# Substitutions in a nanobody directed at an Ig-like domain-containing protein

The target was an Ig-like domain-containing protein from Cyprininae.

Target sequence: FYAIKPVFNSLLSSSAGVFSFSELSFTVEPKDVAASHGERVILDCQAQGESPVGVRWRKNGLQLHESGRLRVLSNGSLCISSSAQSDEGFYQCLAQNRYGAVLSQRSRLTISSRILTKTCTTSPKPKEK

Starting nanobody, numbered sequentially along the chain: QVQLVESGGGPVEAGGSLRLSCAASGRTLDDYSVAWFRQAPGKEREFLSVLFRGGDRISIADSVKGRFTMSRDPAKITVYLQMNGLKPEDTAVYYCAATALNVKQPEIIKEVADDWGQGTQVTVSS

Here is the predicted structure of the unmutated complex.
């Protein structure tokens, strides 16, 4: 029952002058990223704390679900395999172990339509003979 | 896991006050962070306040700061939300939630809380 676990967690919290086994912290937080449409995007996140540490992601304050394009990597980072305009927004990672949970700073992802424009205007090599 | 029960809701006139209670069935809440949320029709649950585990720290949402306060009885089995200066826009179902996890940021309590009450209706008439 939770009564036993909360007492143990309170003891760990009262020793805050030492690295507590119940406390989590980020060693890497996500940063703002600008990417082109269709690019693979990695939003970095690494947390330390008592194992196991699980990482999941939020977009615009809502839980982000993994899909074929959206995967949480083994290190906690988020991979977007083919970015689209719909991926724009504010992202945060949430790290959790059995004792606690922490939320990262917000990271803004901006997607440009650069690829579409360059494809239309880019010519093959000039013909020189 | 704890079973939470909210009480103290009901109709109240604008400008009035209510005190909501949140209690666990037959156990104390002193090793839990306990938070209050509300949900108005057609809206998402809104964070109002949290009493963090360990008993000393309270965080209150800016939207209700100065009007709502939070406390706990000395026996640690009931947590209260005192609501003053009530307005019609405060009409909602009010929920308490609890977690034994060590959490310092109020904004993630909704996502990590394991235990929720059934809610109590507050209706503020103009």
């Amino acid at each position: 029952f939770y009564a036993i676990k909360p007492v143990f967690n309170s003891l760990l919290s009262s020793s805050a002058g030492v690295f507590s086994f119940s406390e989590l912290s980020f060693t890497v937080e996500p940063k703002d990223v600008a990417a082109s449409h269709g690019e693979r995007v990695i939003l970095d996140c690494q947390a330390q704390g008592e194992s196991p540490v699980g990482v999941r992601w939020r977009k615009n304050g809502l839980q982000l679900h993994e899909s074929g394009r959206l995967r949480v990597l083994s290190n906690g980072s988020l991979c977007i395999s083919s970015s689209a305009q719909s991926d724009e927004g504010f992202y945060q990672c949430l790290a959790q172990n059995r004792y606690g949970a922490v939320l990262s700073q917000r990271s803004r992802l901006t997607i440009s339509s650069r690829i579409l424009t360059k494809t239309c205007t880019t010519s093959p090599k000039p013909k020189e003979k | 896991q704890v079973q939470l029960v909210e009480s103290g809701g009901g109709p109240v006139e604008a400008g009035g006050s209510l005190r909501l209670s949140c209690a666990a069935s037959g156990r104390t809440l002193d090793d839990y962070s306990v938070a209050w949320f509300r949900q108005a029709p057609g809206k998402e649950r809104e964070f109002l306040s949290v009493l963090f585990r360990g008993g000393d720290r309270i965080s209150i949402a800016d939207s209700v700061k100065g009007r709502f306060t939070m406390s706990r009885d000395p026996a640690k089995i009931t947590v209260y939300l005192q609501m003053n200066g009530l307005k019609p826009e405060d009409t909602a179902v009010y929920y308490c939630a609890a977690t034994a996890l060590n959490v310092k940021q109020p904004e993630i309590i909704k996502e990590v809380a394991d235990d929720w009450g059934q809610g109590t209706q507050v209706t503020v008439s103009s």

All structures and binding outcomes described here were predicted, and none rests on a measurement.

## Leu101→Asn

The first step, Leu101→Asn in the binder's CDR3, made predicted affinity fall sharply. Leucine had rested against target Gln96, Tyr99 and Gly100, whereas the asparagine variant could not be placed reliably. A polar amide was probably a poor replacement for nonpolar packing, and leucine was kept.

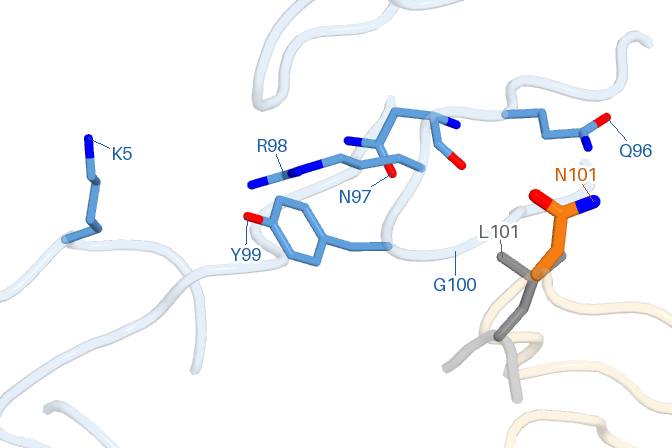
Binder Leu101→Asn near target Gln96, Tyr99 and Gly100, with the old side chain gray, the new one orange and target residues blue. Throughout, dashed lines are the polar contacts of just the one model drawn; the text counts only contacts that most of the models share.

## Ile108→Leu

Ile108→Leu, also in CDR3, ranked worse than the parent and was dropped. Isoleucine had covered a hydrophobic patch on the target's strands, formed by Leu94, Ala101, Val102 and Leu103. Leucine gave no dependable model of the complex. Since the two are isomers, side-chain shape appeared to matter in this parent.

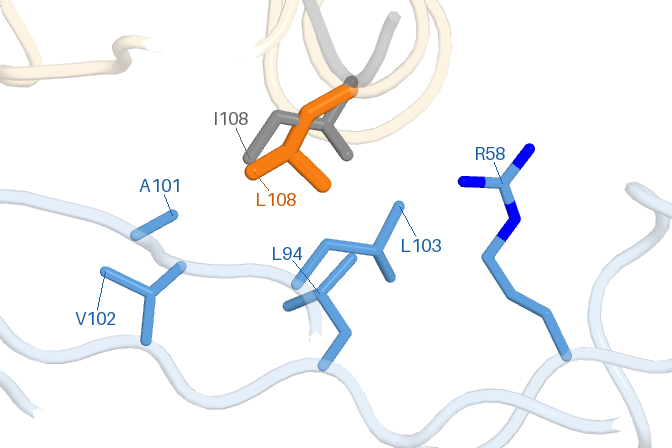
Binder Ile108→Leu beside target Leu94, Ala101, Val102 and Leu103.

## Asp31→Trp

In CDR1, Asp31→Trp was predicted to be harmless but brought no gain, and it was not retained. Aspartate had made no lasting contact with the target. With tryptophan the binder shifted, yet the ring only grazed target Lys5, presumably burying too little surface to matter.

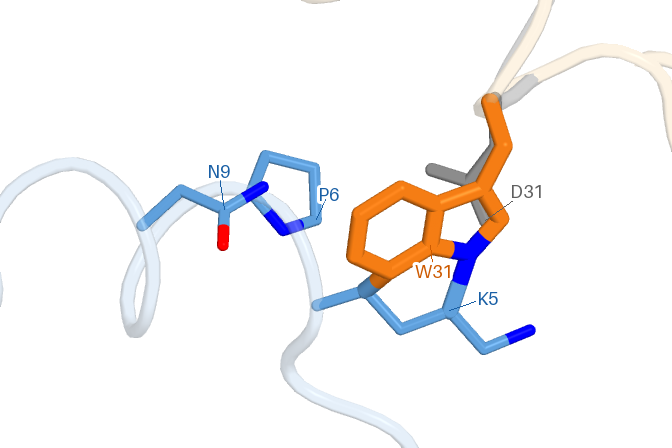
Binder Asp31→Trp near target Lys5, Pro6 and Asn9, with the parent superposed on the new pose.

## Leu101→Val, Gln105→Leu and Ile108→Leu

The CDR3 combination of Leu101→Val, Gln105→Leu and Ile108→Leu was strongly disfavored by the calculation and discarded. No reliable binding geometry emerged. Besides reshaping two packing residues, it removed the amide through which binder Gln105 had hydrogen-bonded to the backbone of target Leu103. Ile108→Leu had already been unfavorable alone, but each substitution's share here remained unknown.

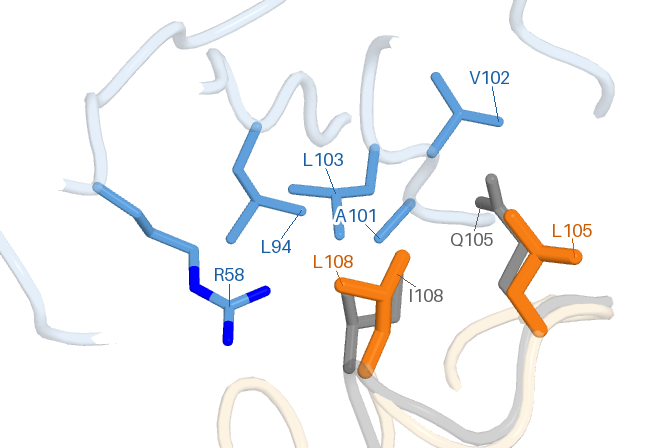
Binder Ile108→Leu and Gln105→Leu near target Leu94 and Leu103, with the variant superposed on the parent's pose.

## Asp31→Arg

Asp31→Arg left predicted affinity essentially unchanged, so the parent stayed. Neither residue engaged the target consistently, which probably explains why reversing the charge at this CDR1 position mattered so little.

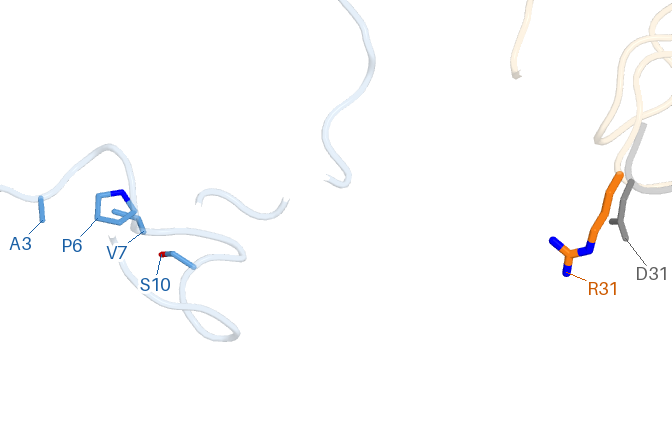
Binder Asp31→Arg with target Ala3, Pro6, Val7 and Ser10.

## Arg53→Asp, Asn102→Val and Val103→Met

A variant joining Arg53→Asp in CDR2 with Asn102→Val and Val103→Met in CDR3 came out behind in the prediction and was set aside. In the parent, Arg53 had lacked a stable contact, Val103 had brushed target Ala101, and Asn102 had formed main-chain hydrogen bonds with the backbone of target Tyr99 and Ala101. The variant's placement was uncertain, and the loss could not be traced to one substitution.

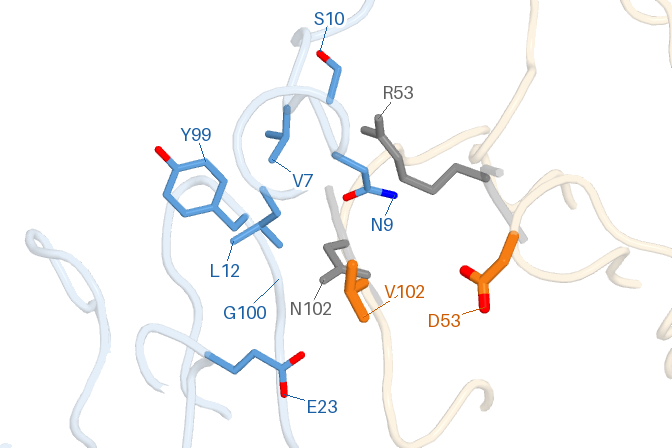
Binder Asn102→Val and Arg53→Asp with target residues including Leu12, Glu23 and Tyr99.

## Asn102→Phe

Predicted affinity rose with Asn102→Phe, and this variant became the parent. The backbone hydrogen bonds to target Tyr99 and Ala101 persisted, while the pose shifted and binder Val103 settled against target Ala101. The benefit may have come from this reseating of the loop, since the ring showed no packing of its own at this stage.

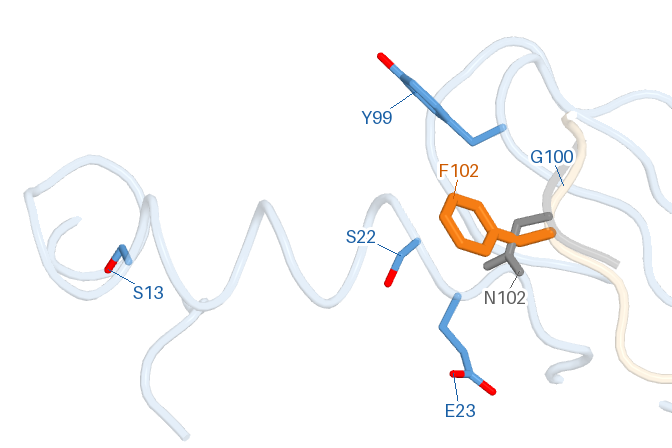
Binder Asn102→Phe near target Ser22, Glu23, Tyr99 and Gly100.

## Phe102→Gly

Phe102→Gly ranked level with the new parent and was not adopted. Even without a side chain, the residue maintained its backbone hydrogen bonds to target Tyr99 and Ala101. This suggested that the position worked chiefly through its main chain, and that the preceding gain did not require an aromatic ring.

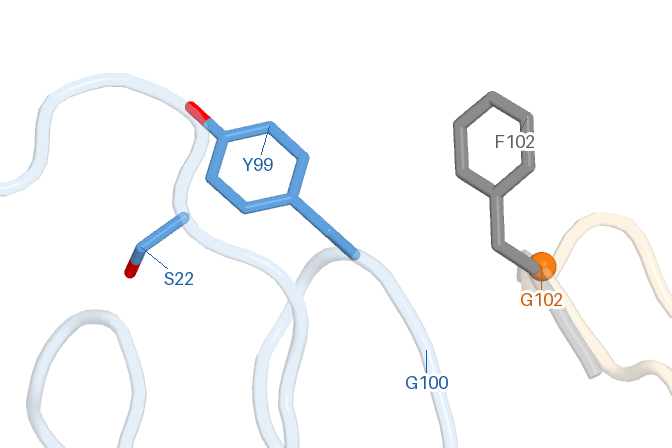
Binder Phe102→Gly beside target Ser22, Tyr99 and Gly100.

## Phe102→Tyr, Val103→Ile and Ile108→Leu

Together, Phe102→Tyr, Val103→Ile and Ile108→Leu were predicted to be harmless, though they did not displace the parent. Binder Tyr102 preserved the backbone bonds and reached target Ile4, while Ile103 only skimmed target Ala101 and binder Glu111 lost its packing against target Arg58. Leu108 covered the same hydrophobic patch as isoleucine had, so its earlier penalty apparently depended on the surrounding sequence or was offset here.

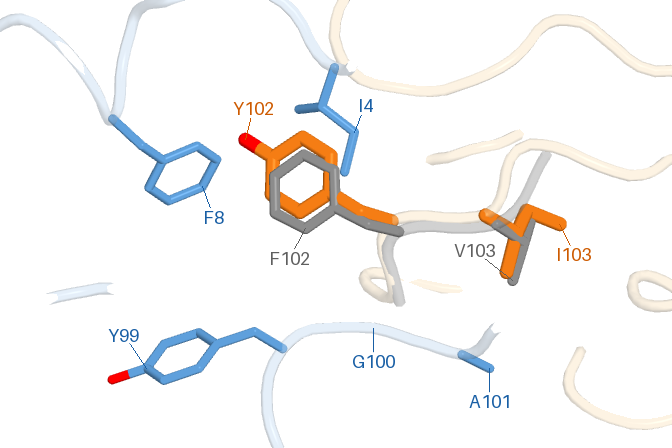
Binder Phe102→Tyr and Val103→Ile near target Ile4, Tyr99 and Ala101, with the parent superposed on the new pose.

## Phe52→Trp, Lys110→Gly and Glu111→Pro

The step combining Phe52→Trp in CDR2 with Lys110→Gly and Glu111→Pro in CDR3 came out far ahead in the prediction, and all three were carried forward. Binder positions 52 and 110 had no persistent target contact before or after. Glu111 had lain against target Arg58 and formed a salt bridge with it. Proline gave up that charge pair, but packed against both Arg58 and Leu94, and its backbone hydrogen-bonded to target Arg56.

A flexible glycine next to a rigid proline may have let the loop fit these strands more closely. No substitution was tested alone, however, so the credit belongs to the set.

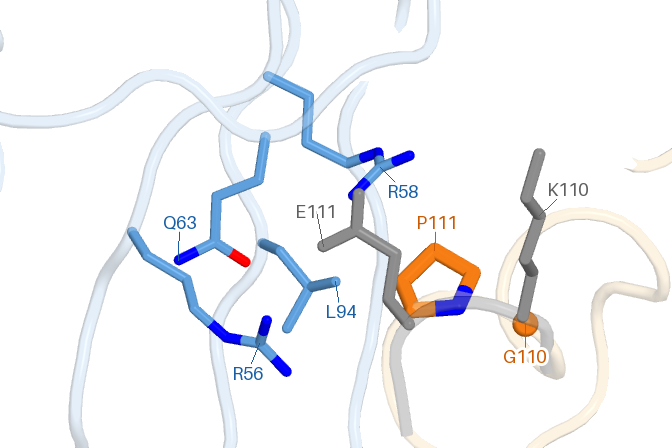
Binder Glu111→Pro and Lys110→Gly near target Arg56, Arg58 and Leu94.

## Gln105→Asp

Gln105→Asp was predicted to be very harmful and was rejected. Glutamine had lain against target Leu103 and hydrogen-bonded to its backbone, whereas aspartate held no stable contact. Being shorter and lacking a side-chain donor, it probably could not reproduce that bond. A new salt bridge between binder Glu107 and target Arg106 did not compensate.

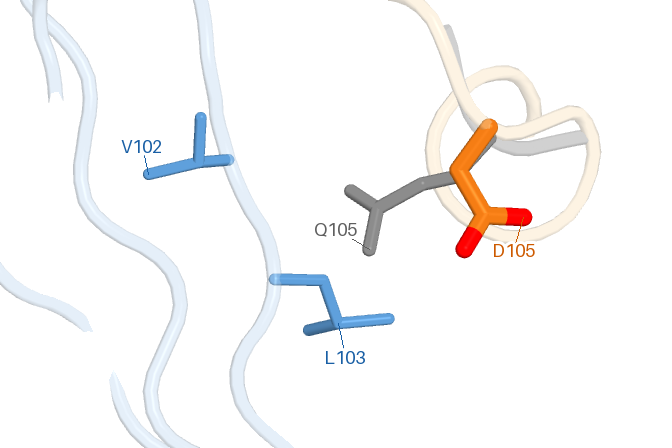
Binder Gln105→Asp beside target Val102 and Leu103.

## Val112→Met

With Val112→Met in CDR3, predicted affinity fell steeply, and the parent was kept. Valine had packed against target Leu94 in this parent, but methionine met target Gln63 instead. The binder moved, and its Pro111 lost both the hydrogen bond to target Arg56 and the packing against Arg58. The longer side chain seemed not to fit where valine had sat.

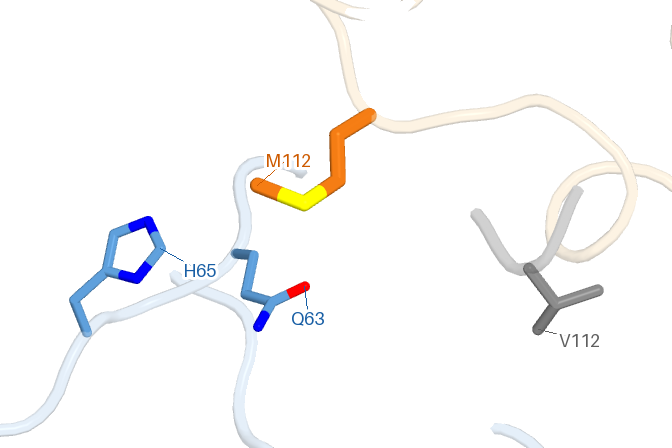
Binder Val112→Met near target Gln63 and His65, with the parent superposed on the new pose.

## Val112→Gln

Val112→Gln ranked far worse than the parent and was also discarded. Glutamine likewise exchanged target Leu94 for Gln63, with a shifted pose and the same losses at binder Pro111. That polar and nonpolar replacements behaved alike pointed to length or shape, more than polarity, as the cause.

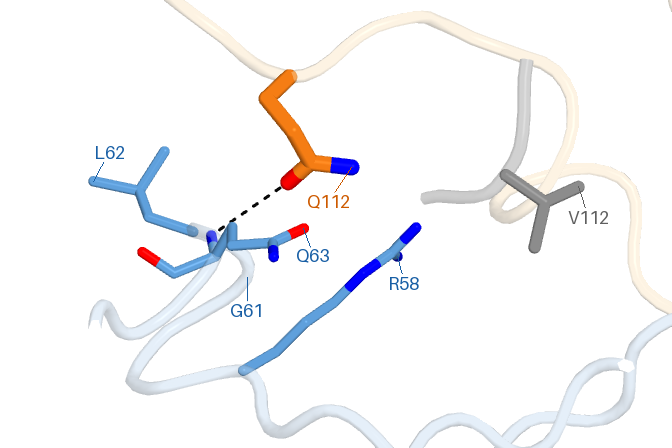
Binder Val112→Gln near target Arg58, Leu62 and Gln63, with the parent superposed on the new pose.

## Leu101→Ile, Phe102→Leu and Ile108→Lys

The calculation heavily disfavored Leu101→Ile, Phe102→Leu and Ile108→Lys together, and none was retained. All three positions had made packing contacts in the parent, where Phe102 now lay against target Leu12 and Tyr99. The variant yielded no trustworthy complex. Placing a charged lysine on the hydrophobic patch around target Leu94 was a plausible cause, although the other substitutions may have contributed.

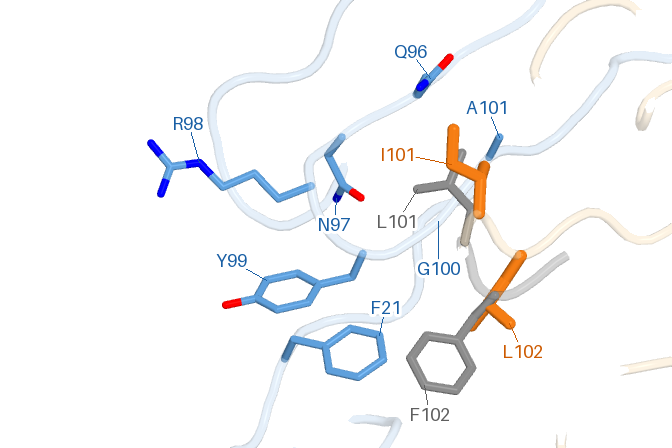
Binder Phe102→Leu and Leu101→Ile near target Phe21, Gln96 and Tyr99, with the variant superposed on the parent's pose.

## Glu107→Phe

Glu107→Phe in CDR3 came out far behind in the prediction, so glutamate stayed. It had leaned on target Leu103, and although phenylalanine might seem a natural partner for leucine, the variant could not be positioned with confidence. The contacts did not explain so large a loss.

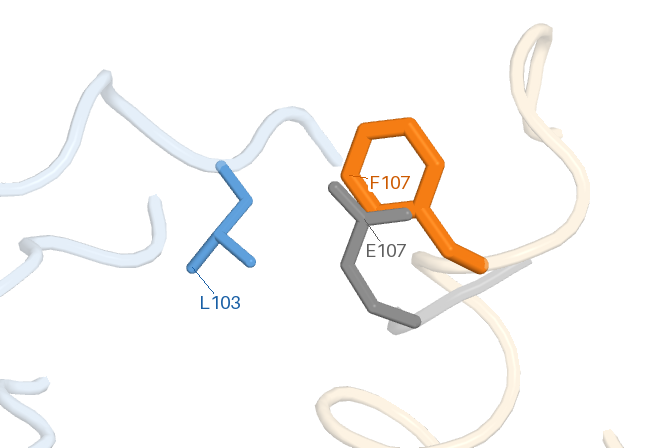
Binder Glu107→Phe beside target Leu103.

## Arg57→Ser, Phe102→Asn and Pro111→Glu

Arg57→Ser in CDR2, combined with the reversions Phe102→Asn and Pro111→Glu, ranked far worse and left the parent in place. Binder position 57 had no regular contact in either form. Asn102 kept the backbone bonds but lacked the packing against target Leu12 and Tyr99. Glu111 touched only target Arg58, without the bond to Arg56, and neither it nor binder Val112 packed against target Leu94. These losses were consistent with the earlier gains, without isolating either reversion.

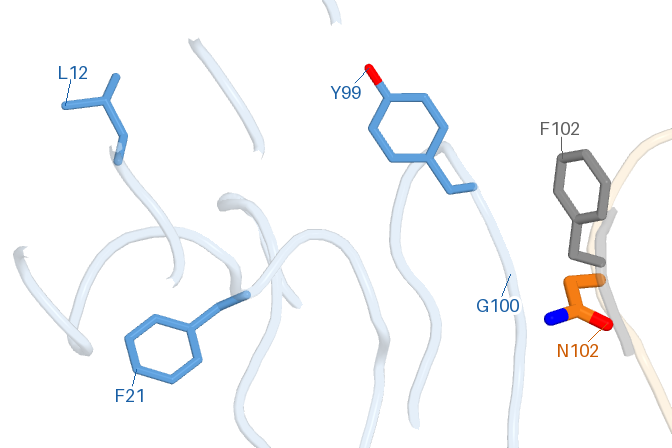
Binder Phe102→Asn near target Leu12, Phe21, Tyr99 and Gly100.

## The resulting design and the target's preferences

The best design carried Phe52→Trp, Asn102→Phe, Lys110→Gly and Glu111→Pro. It ranked far better than the starting nanobody, and its interface was predicted with confidence.

Final sequence: QVQLVESGGGPVEAGGSLRLSCAASGRTLDDYSVAWFRQAPGKEREFLSVLWRGGDRISIADSVKGRFTMSRDPAKITVYLQMNGLKPEDTAVYYCAATALFVKQPEIIGPVADDWGQGTQVTVSS

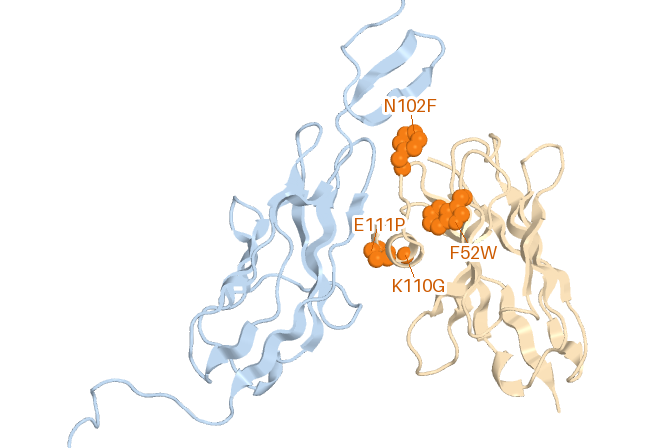
The whole final complex, with the target pale blue, the binder pale orange and side chains that differ from the start as orange spheres.

The predictions favored an interface carried by CDR3, combining nonpolar packing with backbone hydrogen bonds. The target patch of Leu94 and Ala101 to Leu103 was best served by compact aliphatic residues, namely binder Val103, Ile108 and Val112, with leucine at 108 tolerated in only one combination. Binder Leu101 suited the adjoining surface at target Gln96, Tyr99 and Gly100. Position 102 paired through its backbone with target Tyr99 and Ala101, and there phenylalanine outranked asparagine, although glycine did about as well when tested.

Among the binder's polar residues, the calculation favored Gln105, whose amide reached the backbone of target Leu103, and Glu107 over an aromatic replacement. Binder Lys104 formed a salt bridge with target Glu23 but was never varied. Pro111, introduced with Gly110 and Trp52, was favored against target Arg56, Arg58 and Leu94, even at the cost of a salt bridge.

The predictions argued against a small polar residue at binder position 101, a short acid at 105, longer side chains at 112 and, less certainly, a charge at 108. Substitutions at position 31, outside the main contact surface, offered no predicted benefit.